# A nanobody against a gamma carbonic anhydrase family protein

Let's begin with the surface our binder covers. It lies on an archaeal protein of the gamma carbonic anhydrase family and consists mostly of loops, bordered by strand and helix. Leucine, phenylalanine and proline offer a nonpolar patch, with serines, exposed backbone and charged side chains nearby.

Here is the target: MPVYSFRGKTPQLDPSVFVAPNATIIGNVKVARDASIWFGAVIRGDLELIEIGERTNIQDNVTIHADPGNPCRIGDDVVVGHNSVLHGCTIGSNTVIGMGSVILNGALMGSGSIVGAGSVITEGIEFPPNSLIVGVPAQLKKTFPPETVEAVKAGVETYKKLAQEYLKLLSGKQL

And here is the starting nanobody: QVQLQESGGGLVQAGGSLRLSCAASGNISNIKMQGWYRQAPGKEREFVAAITSRDNTYYADSVKGRFTISRDNAKNTVYLQMNSLKPEDTAVYYCASNADIYWGQGTQVTVSS

Predicted starting complex, target first:
């Protein structure tokens, strides 16, 4: 298990969580039930708390870190796309973070939102729920009706099923 | 670490008004964006209104022009003024903070025709 204590803090992972063998999880990190941490992801809670909600997937090569005073809190049913960097930010539930996005200290993404791939969300900016957020620097482009959340939930369910397949595939193999 | 307590719900006739309050306590320095959600029986919880730490306000289309969110920082309290209420506004209203990381217990609003 690629899980390390740091300064007396040990990551607290629900037993149901899939963790890829080459992911790295350090320190003050909490991961709730049915979440998944994918290949090459680094979640380093050495300076501040990192929390990851239920059923949330942290995809390949995602980096999560936080500076003192800016805990990183990721809600339930969030999709964090490949190669994203989440740094001391708050992500509301039912949100998609497009691959390659960078989200800086103190930024807050309201629930039910979609961040376009490759976006940069600057420090301290707050976006409301149900928002499409795109660009470098990212801007609010439009808002969604509340039923848009159903598409996000479908993507989350896909990754939950995939995590269950990987748990089965990797069981009985020593890494 | 943050507690949110709603108040001000009740029964009101269509066309009437109510003001909901959400008092925050605990580690209130962690609070940034605050808002209101609602859930009618058999329906999904939906966004109603939000106010950011910089006082920007946002509203669901279904309530624009009728509801106003405001904040009193001295009392650590967020308000939802609900005017021109309709029967379809009947729901349990929840206060939420930092998107949906912190939740209150909910207050019932019932709008009779």
């Amino acid at each position: 298990m690629p899980v390390y204590s740091f300064r007396g803090k040990t990551p607290q992972l629900d037993p149901s969580v899939f963790v890829a063998p080459n992911a790295t999880i350090i320190g003050n990190v909490k991961v709730a039930r049915d979440a998944s941490i994918w290949f090459g992801a680094v979640i380093r809670g050495d300076l501040e708390l990192i929390e990851i909600g239920e059923r949330t997937n942290i995809q390949d090569n995602v980096t999560i870190h936080a500076d003192p005073g800016n805990p990183c809190r990721i809600g339930d049913d969030v999709v964090v796309g490949h190669n994203s960097v989440l740094h001391g930010c708050t992500i509301g539930s039912n949100t998609v973070i497009g691959m390659g996005s960078v989200i800086l200290n103190g930024a807050l993404m309201g629930s039910g939102s979609i961040v376009g791939a490759g976006s940069v969300i600057t420090e301290g900016i707050e976006f409301p729920p149900n928002s499409l957020i795109v660009g470098v620097p990212a801007q609010l482009k439009k808002t969604f009706p509340p039923e848009t959340v159903e598409a996000v939930k479908a993507g989350v369910e896909t990754y939950k099923k995939l995590a269950q397949e990987y748990l089965k595939l990797l069981s009985g193999k020593q890494l | 670490q943050v507690q949110l307590q709603e108040s001000g719900g009740g029964l009101v006739q269509a066309g009437g008004s109510l003001r909901l309050s959400c008092a925050a306590s605990g580690n209130i320095s962690n609070i940034k964006m605050q808002g209101w959600y609602r859930q009618a029986p058999g329906k999904e919880r939906e966004f109603v209104a939000a106010i950011t730490s910089r006082d920007n306000t946002y509203y669901a289309d279904s309530v624009k022009g009728r509801f106003t969110i405001s904040r009193d920082n001295a009392k650590n309290t967020v308000y939802l003024q609900m005017n021109s209420l309709k029967p379809e506004d009947t729901a349990v209203y929840y206060c939420a903070s930092n998107a949906d990381i912190y939740w209150g217990q909910g207050t019932q609003v019932t709008v009779s025709s």

Every structure and outcome I describe is a model's prediction, untested by experiment. Numbering runs sequentially along each chain, without an antibody scheme.

At the outset, the binder's CDR1 lies over target Leu108, CDR2 meets Glu126 and Pro128, and CDR3 reaches Ser93. The framework joins in: binder Tyr37 hydrogen-bonds to target Ser111, binder Phe47 rests on Pro129, and binder Glu44 pairs with Lys153. Each design is built on the best one so far, which I call the baseline.

## M33R+Y58L+D100Y

We first mutate each binding loop. Binder Met33 in CDR1 nestles against target Leu108, Phe127 and Pro128. Binder Tyr58 in CDR2 also leans on Pro128, while binder Asp100 in CDR3 touches Gly92 and hydrogen-bonds to Ser93.

According to the prediction, this variant binds far worse than the baseline. It has no reliable placement, so I can't describe new contacts. Putting charge on a nonpolar patch and removing the aspartate could both hurt.

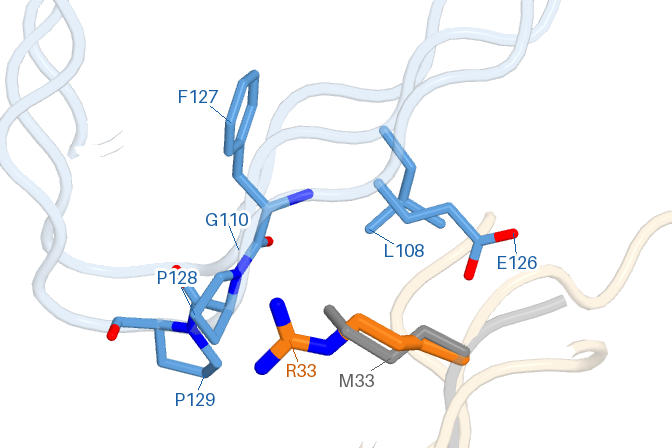
M33R is laid onto the baseline pose near target Leu108, Phe127 and Pro128, with the old side chain gray, the new one orange and the target's residues blue. Dashes in these pictures mark polar contacts in a single prediction; the text counts only contacts that most of the models share.

## K32W+M33H+A99W

Binder Lys32 in CDR1 lies against target Leu108 and hydrogen-bonds to the Gly106 backbone. Binder Ala99 in CDR3 touches Leu108 and Gly110. Both become tryptophan, while the methionine on the nonpolar patch becomes histidine.

Honestly, the modelled mutant looks like a big step backward. Its position is uncertain, and I suspect the rings are too bulky for this spot.

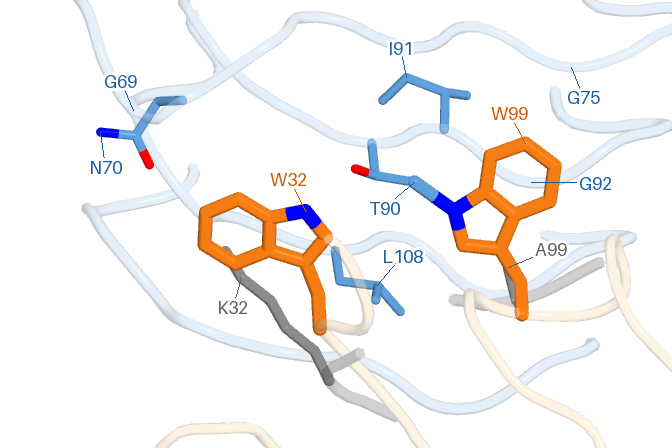
A99W and K32W are shown with target Asn70, Thr90, Gly92 and Leu108.

## Y58L+A99G+I101A

Now the side chains shrink. The binder gives up its ring on target Pro128, its methyl by Leu108 and Gly110, and most of its Ile101, a CDR3 residue that grazes target Arg73 and Thr90.

When introduced into this binder, these mutations severely impair predicted binding. No convincing complex emerges. Lost packing is a plausible cause, though I can't assign it to one position.

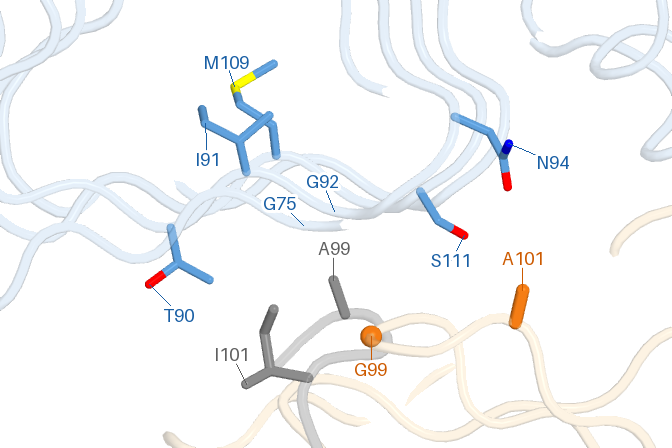
A99G and I101A appear with target Gly75, Thr90, Ile91 and Gly92.

## Y58L+N98S+D100N

Leucine again replaces the tyrosine on target Pro128. In the binder's CDR3, we also change Asn98, which brushes target Thr90 and Leu108, and Asp100, the partner of target Ser93.

If I had to sum up the prediction in a word, it'd be worse, and by a lot. The new contacts are unresolved. Asparagine keeps aspartate's shape but swaps an acceptor oxygen for a donor group, which might upset the Ser93 bonds; the missing ring could matter just as much.

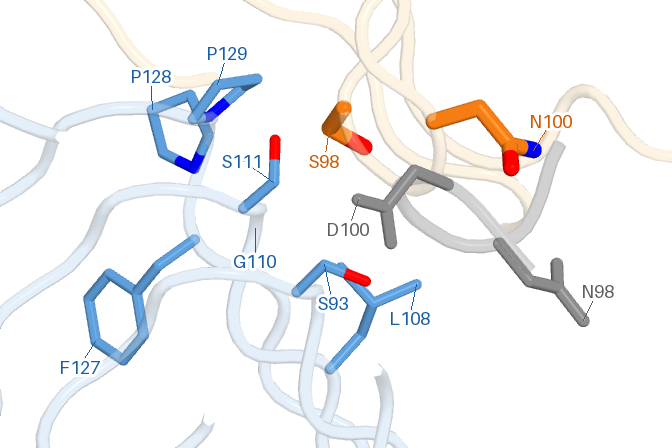
D100N and N98S are drawn with target Ser93, Leu108 and Gly110.

## A99H

Here we change only binder Ala99, whose methyl tucks against target Leu108 and Gly110.

Under A99H, the interface is expected to become much weaker. The model can't seat the binder with confidence, and this time a single mutation is responsible. I infer that the loop lies too close to the target to admit a ring.

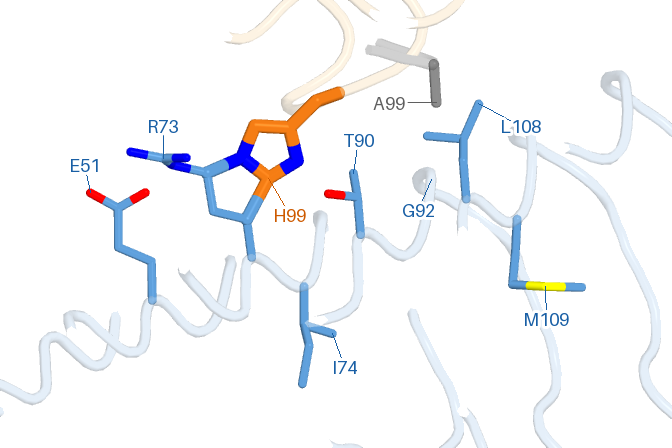
A99H is shown among target Arg73, Thr90, Gly92 and Leu108.

## K32L+A99I+I101K

Leucine replaces the binder lysine that bonds to target Gly106. The alanine by Leu108 becomes isoleucine, and the isoleucine skimming Arg73 becomes lysine.

Assuming the binder acquires these mutations, the computed complex is far less stable. Without a dependable structure, I can only suggest that losing a hydrogen-bond donor and crowding position 99 both contribute.

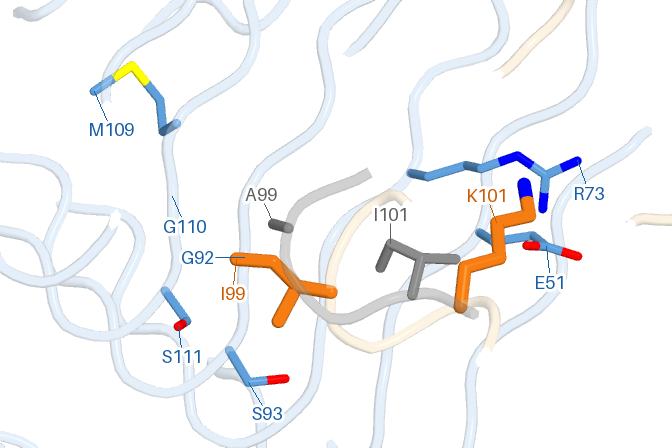
A99I and I101K are superimposed on the baseline pose near target Glu51, Arg73 and Gly110.

## S53T+R54L+A99I

In CDR2, binder Ser53 hydrogen-bonds to target Glu126 through its backbone and side chain, while its neighbor Arg54 has no lasting contact. Both change, along with the alanine beside target Gly110.

According to the prediction, this variant binds much more weakly than the baseline. Its binding geometry is unclear. A branched side chain at 99 is again a suspect, but so is disturbing the grip on Glu126.

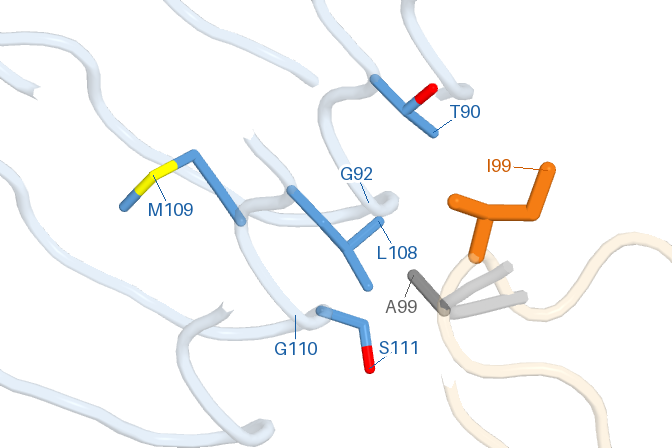
A99I appears beside target Thr90, Leu108 and Gly110.

## K32R

This mutation keeps the positive charge of binder Lys32, which reaches along target Leu108 to the Gly106 backbone.

Honestly, in the model this one looks like a wash, so the baseline stays. Arginine preserves both contacts and also touches target Glu126, without a salt bridge. Apparently either long, hydrogen-bonding side chain can do this job.

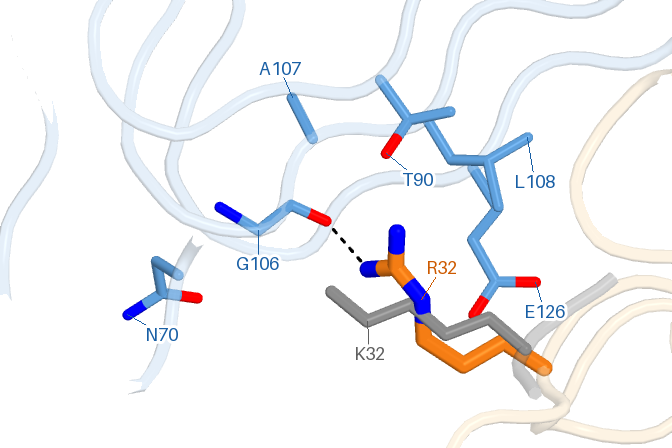
K32R is drawn with target Gly106, Leu108 and Glu126.

## I101R

Binder Ile101 makes only glancing contact with target Arg73, Gly75, Thr90 and Ile91. What happens when it becomes arginine?

Introduced into this binder, I101R impairs predicted binding, though less drastically than the earlier losses. I have no trustworthy contacts to explain that. The target offers both negative Glu51 and positive Arg73 nearby, so an arginine's value may depend on exactly where it lands.

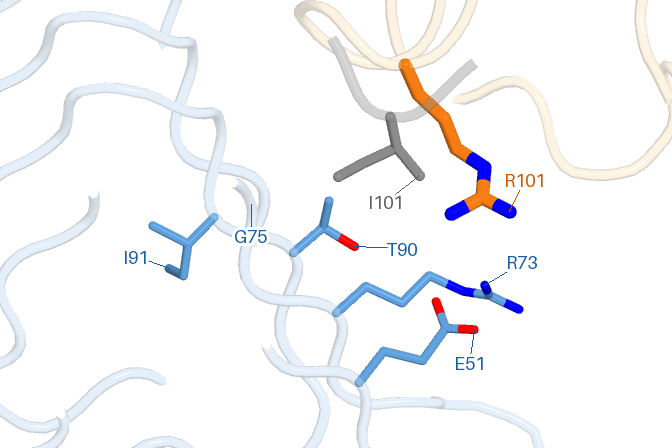
I101R is shown with target Glu51, Arg73 and Thr90.

## A99R

We return to binder Ala99, against target Leu108 and Gly110, with a long, flexible, charged replacement.

My summary of this prediction would be much worse. The binder finds no clear resting place. Since flexible arginine fails as histidine does, the site seems short of room.

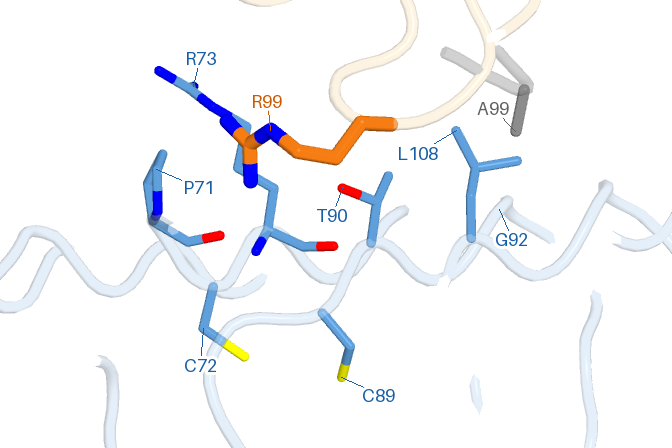
A99R is overlaid on the baseline pose near target Arg73, Thr90 and Leu108.

## M33R

Now M33R comes alone, replacing the binder methionine that covers target Leu108, Phe127 and Pro128.

Under this mutation, the modelled interface becomes far weaker, with no well-defined arrangement. The likely reason is that arginine must shed water to sit on a nonpolar patch that gives its charge little in return.

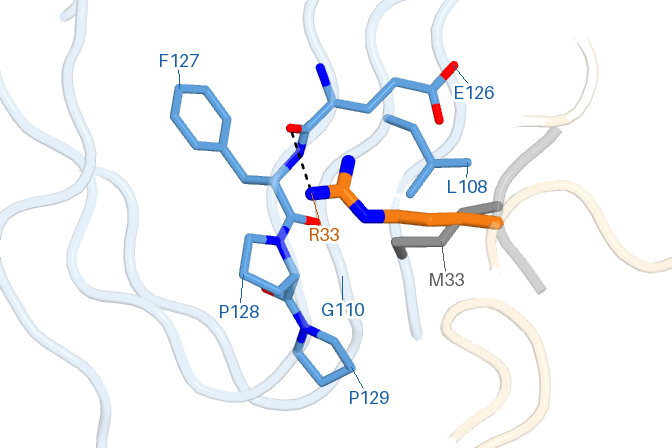
M33R appears with target Leu108, Phe127 and Pro128.

## Y58D+A99G+Y102D

Aspartates replace binder Tyr58, on target Pro128, and binder Tyr102 in CDR3, which just reaches target Arg73. The alanine by Leu108 loses its methyl.

With these mutations aboard, the complex is predicted to be much less stable, and its contacts can't be read. Lost aromatic packing may explain it. Both designs with glycine at 99 fare badly, so smallness alone may be insufficient, although neither isolates that mutation.

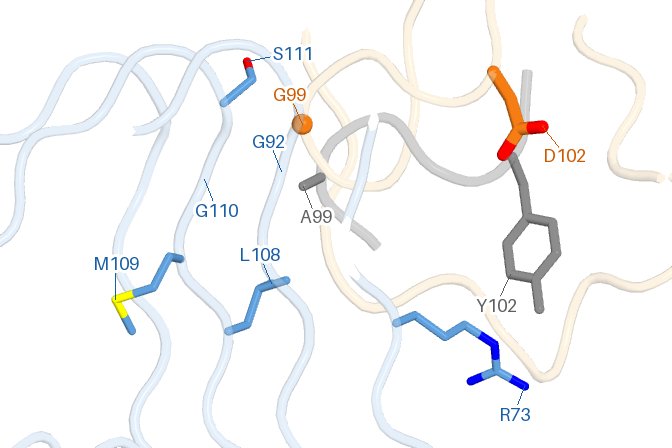
A99G and Y102D are drawn with target Arg73, Leu108 and Gly110.

## K32R+M33Q+I101R

Arginines replace the binder's lysine at target Gly106 and its isoleucine near Arg73, while glutamine replaces its methionine on the nonpolar patch.

The prediction has this variant binding far worse than the baseline, with no settled orientation. Glutamine is about methionine's size but polar, which makes it a suspect. Remember, though, that I101R also hurts alone.

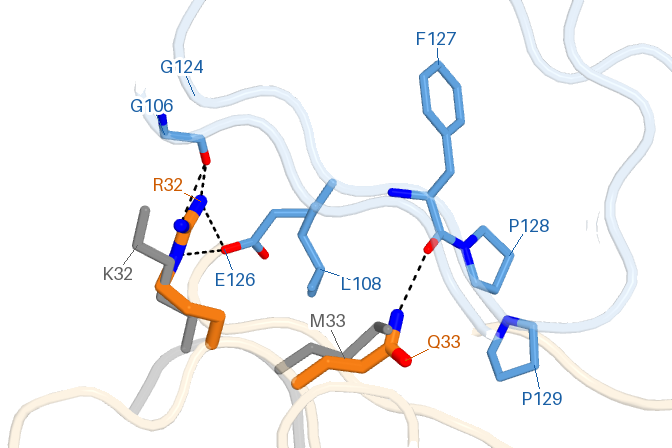
K32R and M33Q are shown with target Gly106, Leu108, Glu126 and Phe127.

## K32R+T57P+I101R

The same arginines replace binder Lys32, by target Gly106, and binder Ile101, by Arg73. This time their companion is proline in place of binder Thr57, a CDR2 residue with no persistent target contact.

Honestly, the computed mutant looks like an improvement, and it becomes our baseline. Binder Arg32 hydrogen-bonds to the backbones of target Gly106 and Gly124, lies along Leu108 and forms a salt bridge with Glu126. Binder Arg101 bridges to target Glu51 and rests against Arg73 despite their like charges. Meanwhile, binder Asp100 slips off target Gly92.

Pro57 makes no steady contact. It might stiffen CDR2 in a way that helps the arginines engage, but it is never tried alone. With K32R neutral and I101R harmful individually, the credit belongs to the combination.

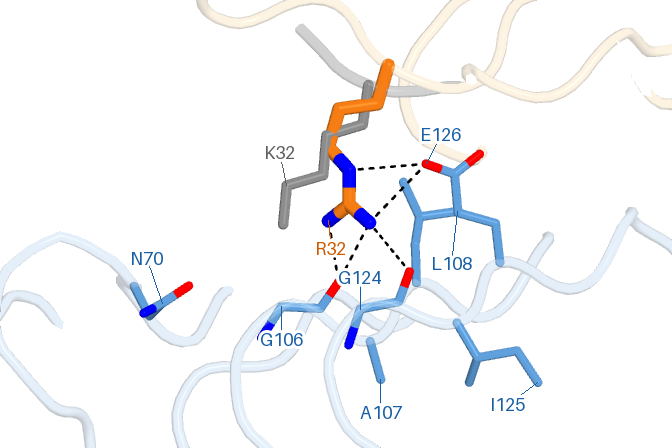
K32R appears with target Gly106, Leu108, Gly124 and Glu126.

## R32Q+T52N+A99F

From this new baseline, we change binder Arg32, salt-bridged to target Glu126, and binder Thr52 in CDR2, which touches that same glutamate. The alanine on Leu108 becomes phenylalanine.

Once introduced, these mutations sharply reduce predicted binding, leaving no credible placement. Glutamine cannot keep the salt bridge, and phenylalanine probably crowds position 99.

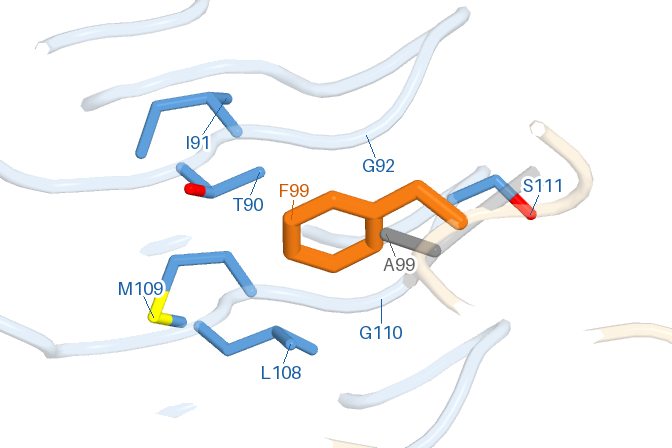
A99F is drawn among target Thr90, Gly92, Leu108 and Gly110.

## S29R+N30I+N56K

Binder Ser29 and Asn30 sit in CDR1, and binder Asn56 in CDR2. None consistently touches the target.

In a word, the prediction is better, and we carry all three mutations forward. The new side chains make no steady contact either. Elsewhere, the backbone of binder Met33 gains a hydrogen bond to target Glu126, and binder Ala99 loses its packing on Leu108. A shift in loop shape is possible, but the contacts don't establish the cause.

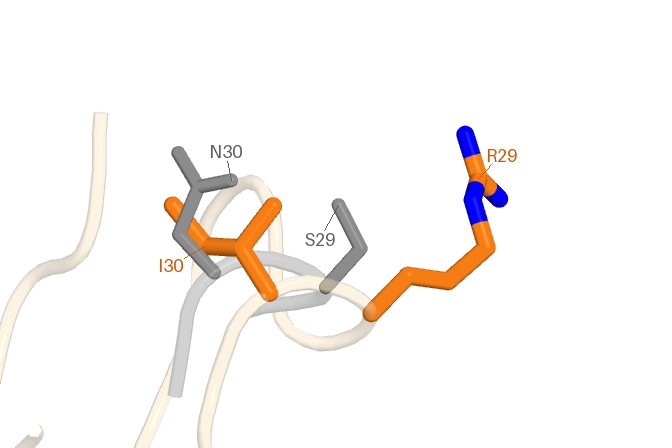
S29R and N30I are shown with no target residue close enough to draw.

## I31L

Binder Ile31, in CDR1, has no stable contact with the target. Leucine keeps its size and moves the branch one carbon outward.

Under I31L, the interface is predicted to become stronger, so we keep it. Leu31 gains no regular partner. In fact, the new Met33 backbone bond disappears, as does packing of binder Glu46 on target Pro146 and binder Tyr58 on target Leu140. The contacts don't explain this gain.

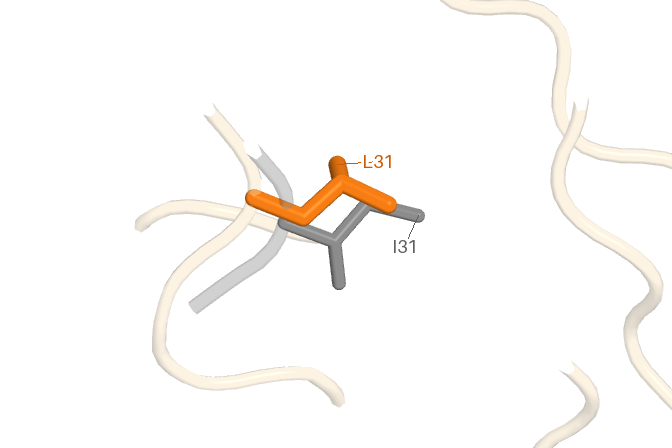
I31L is shown without target residues, as none lies close enough.

## S29R+N30I+I31L+K32R+N56K+T57P+I101R

These mutations together give the best design, predicted to bind far better than the start, with a confidently modelled interface.

Its sequence is: QVQLQESGGGLVQAGGSLRLSCAASGNIRILRMQGWYRQAPGKEREFVAAITSRDKPYYADSVKGRFTISRDNAKNTVYLQMNSLKPEDTAVYYCASNADRYWGQGTQVTVSS

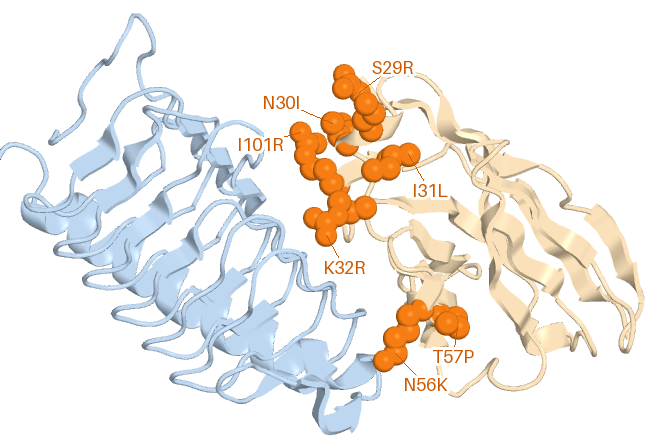
The whole final complex has the target in pale blue and the binder in pale orange, with side chains that differ from the start as orange spheres.

So what does this target want? The predictions favor a nonpolar center, with binder Met33 on target Leu108, Phe127 and Pro128, and the binder's aromatic Tyr58 and Phe47 on target Pro128 and Pro129.

Around it, they favor matched polar partners. Target Glu126 is held by binder Arg32, Thr52 and Ser53, target Ser93 by binder Asp100, and target Lys153 by binder Glu44. Binder Arg101 reaches target Glu51, but the arginines at 32 and 101 show a benefit only when combined with each other and Pro57. Loop residues outside the contact surface can help too, for reasons that remain unclear.

The predictions argue against arginine at binder position 33, and probably against other polar residues there. They also argue against bulk at 99: although its alanine has no steady contact in the final model, every design that replaces it does far worse.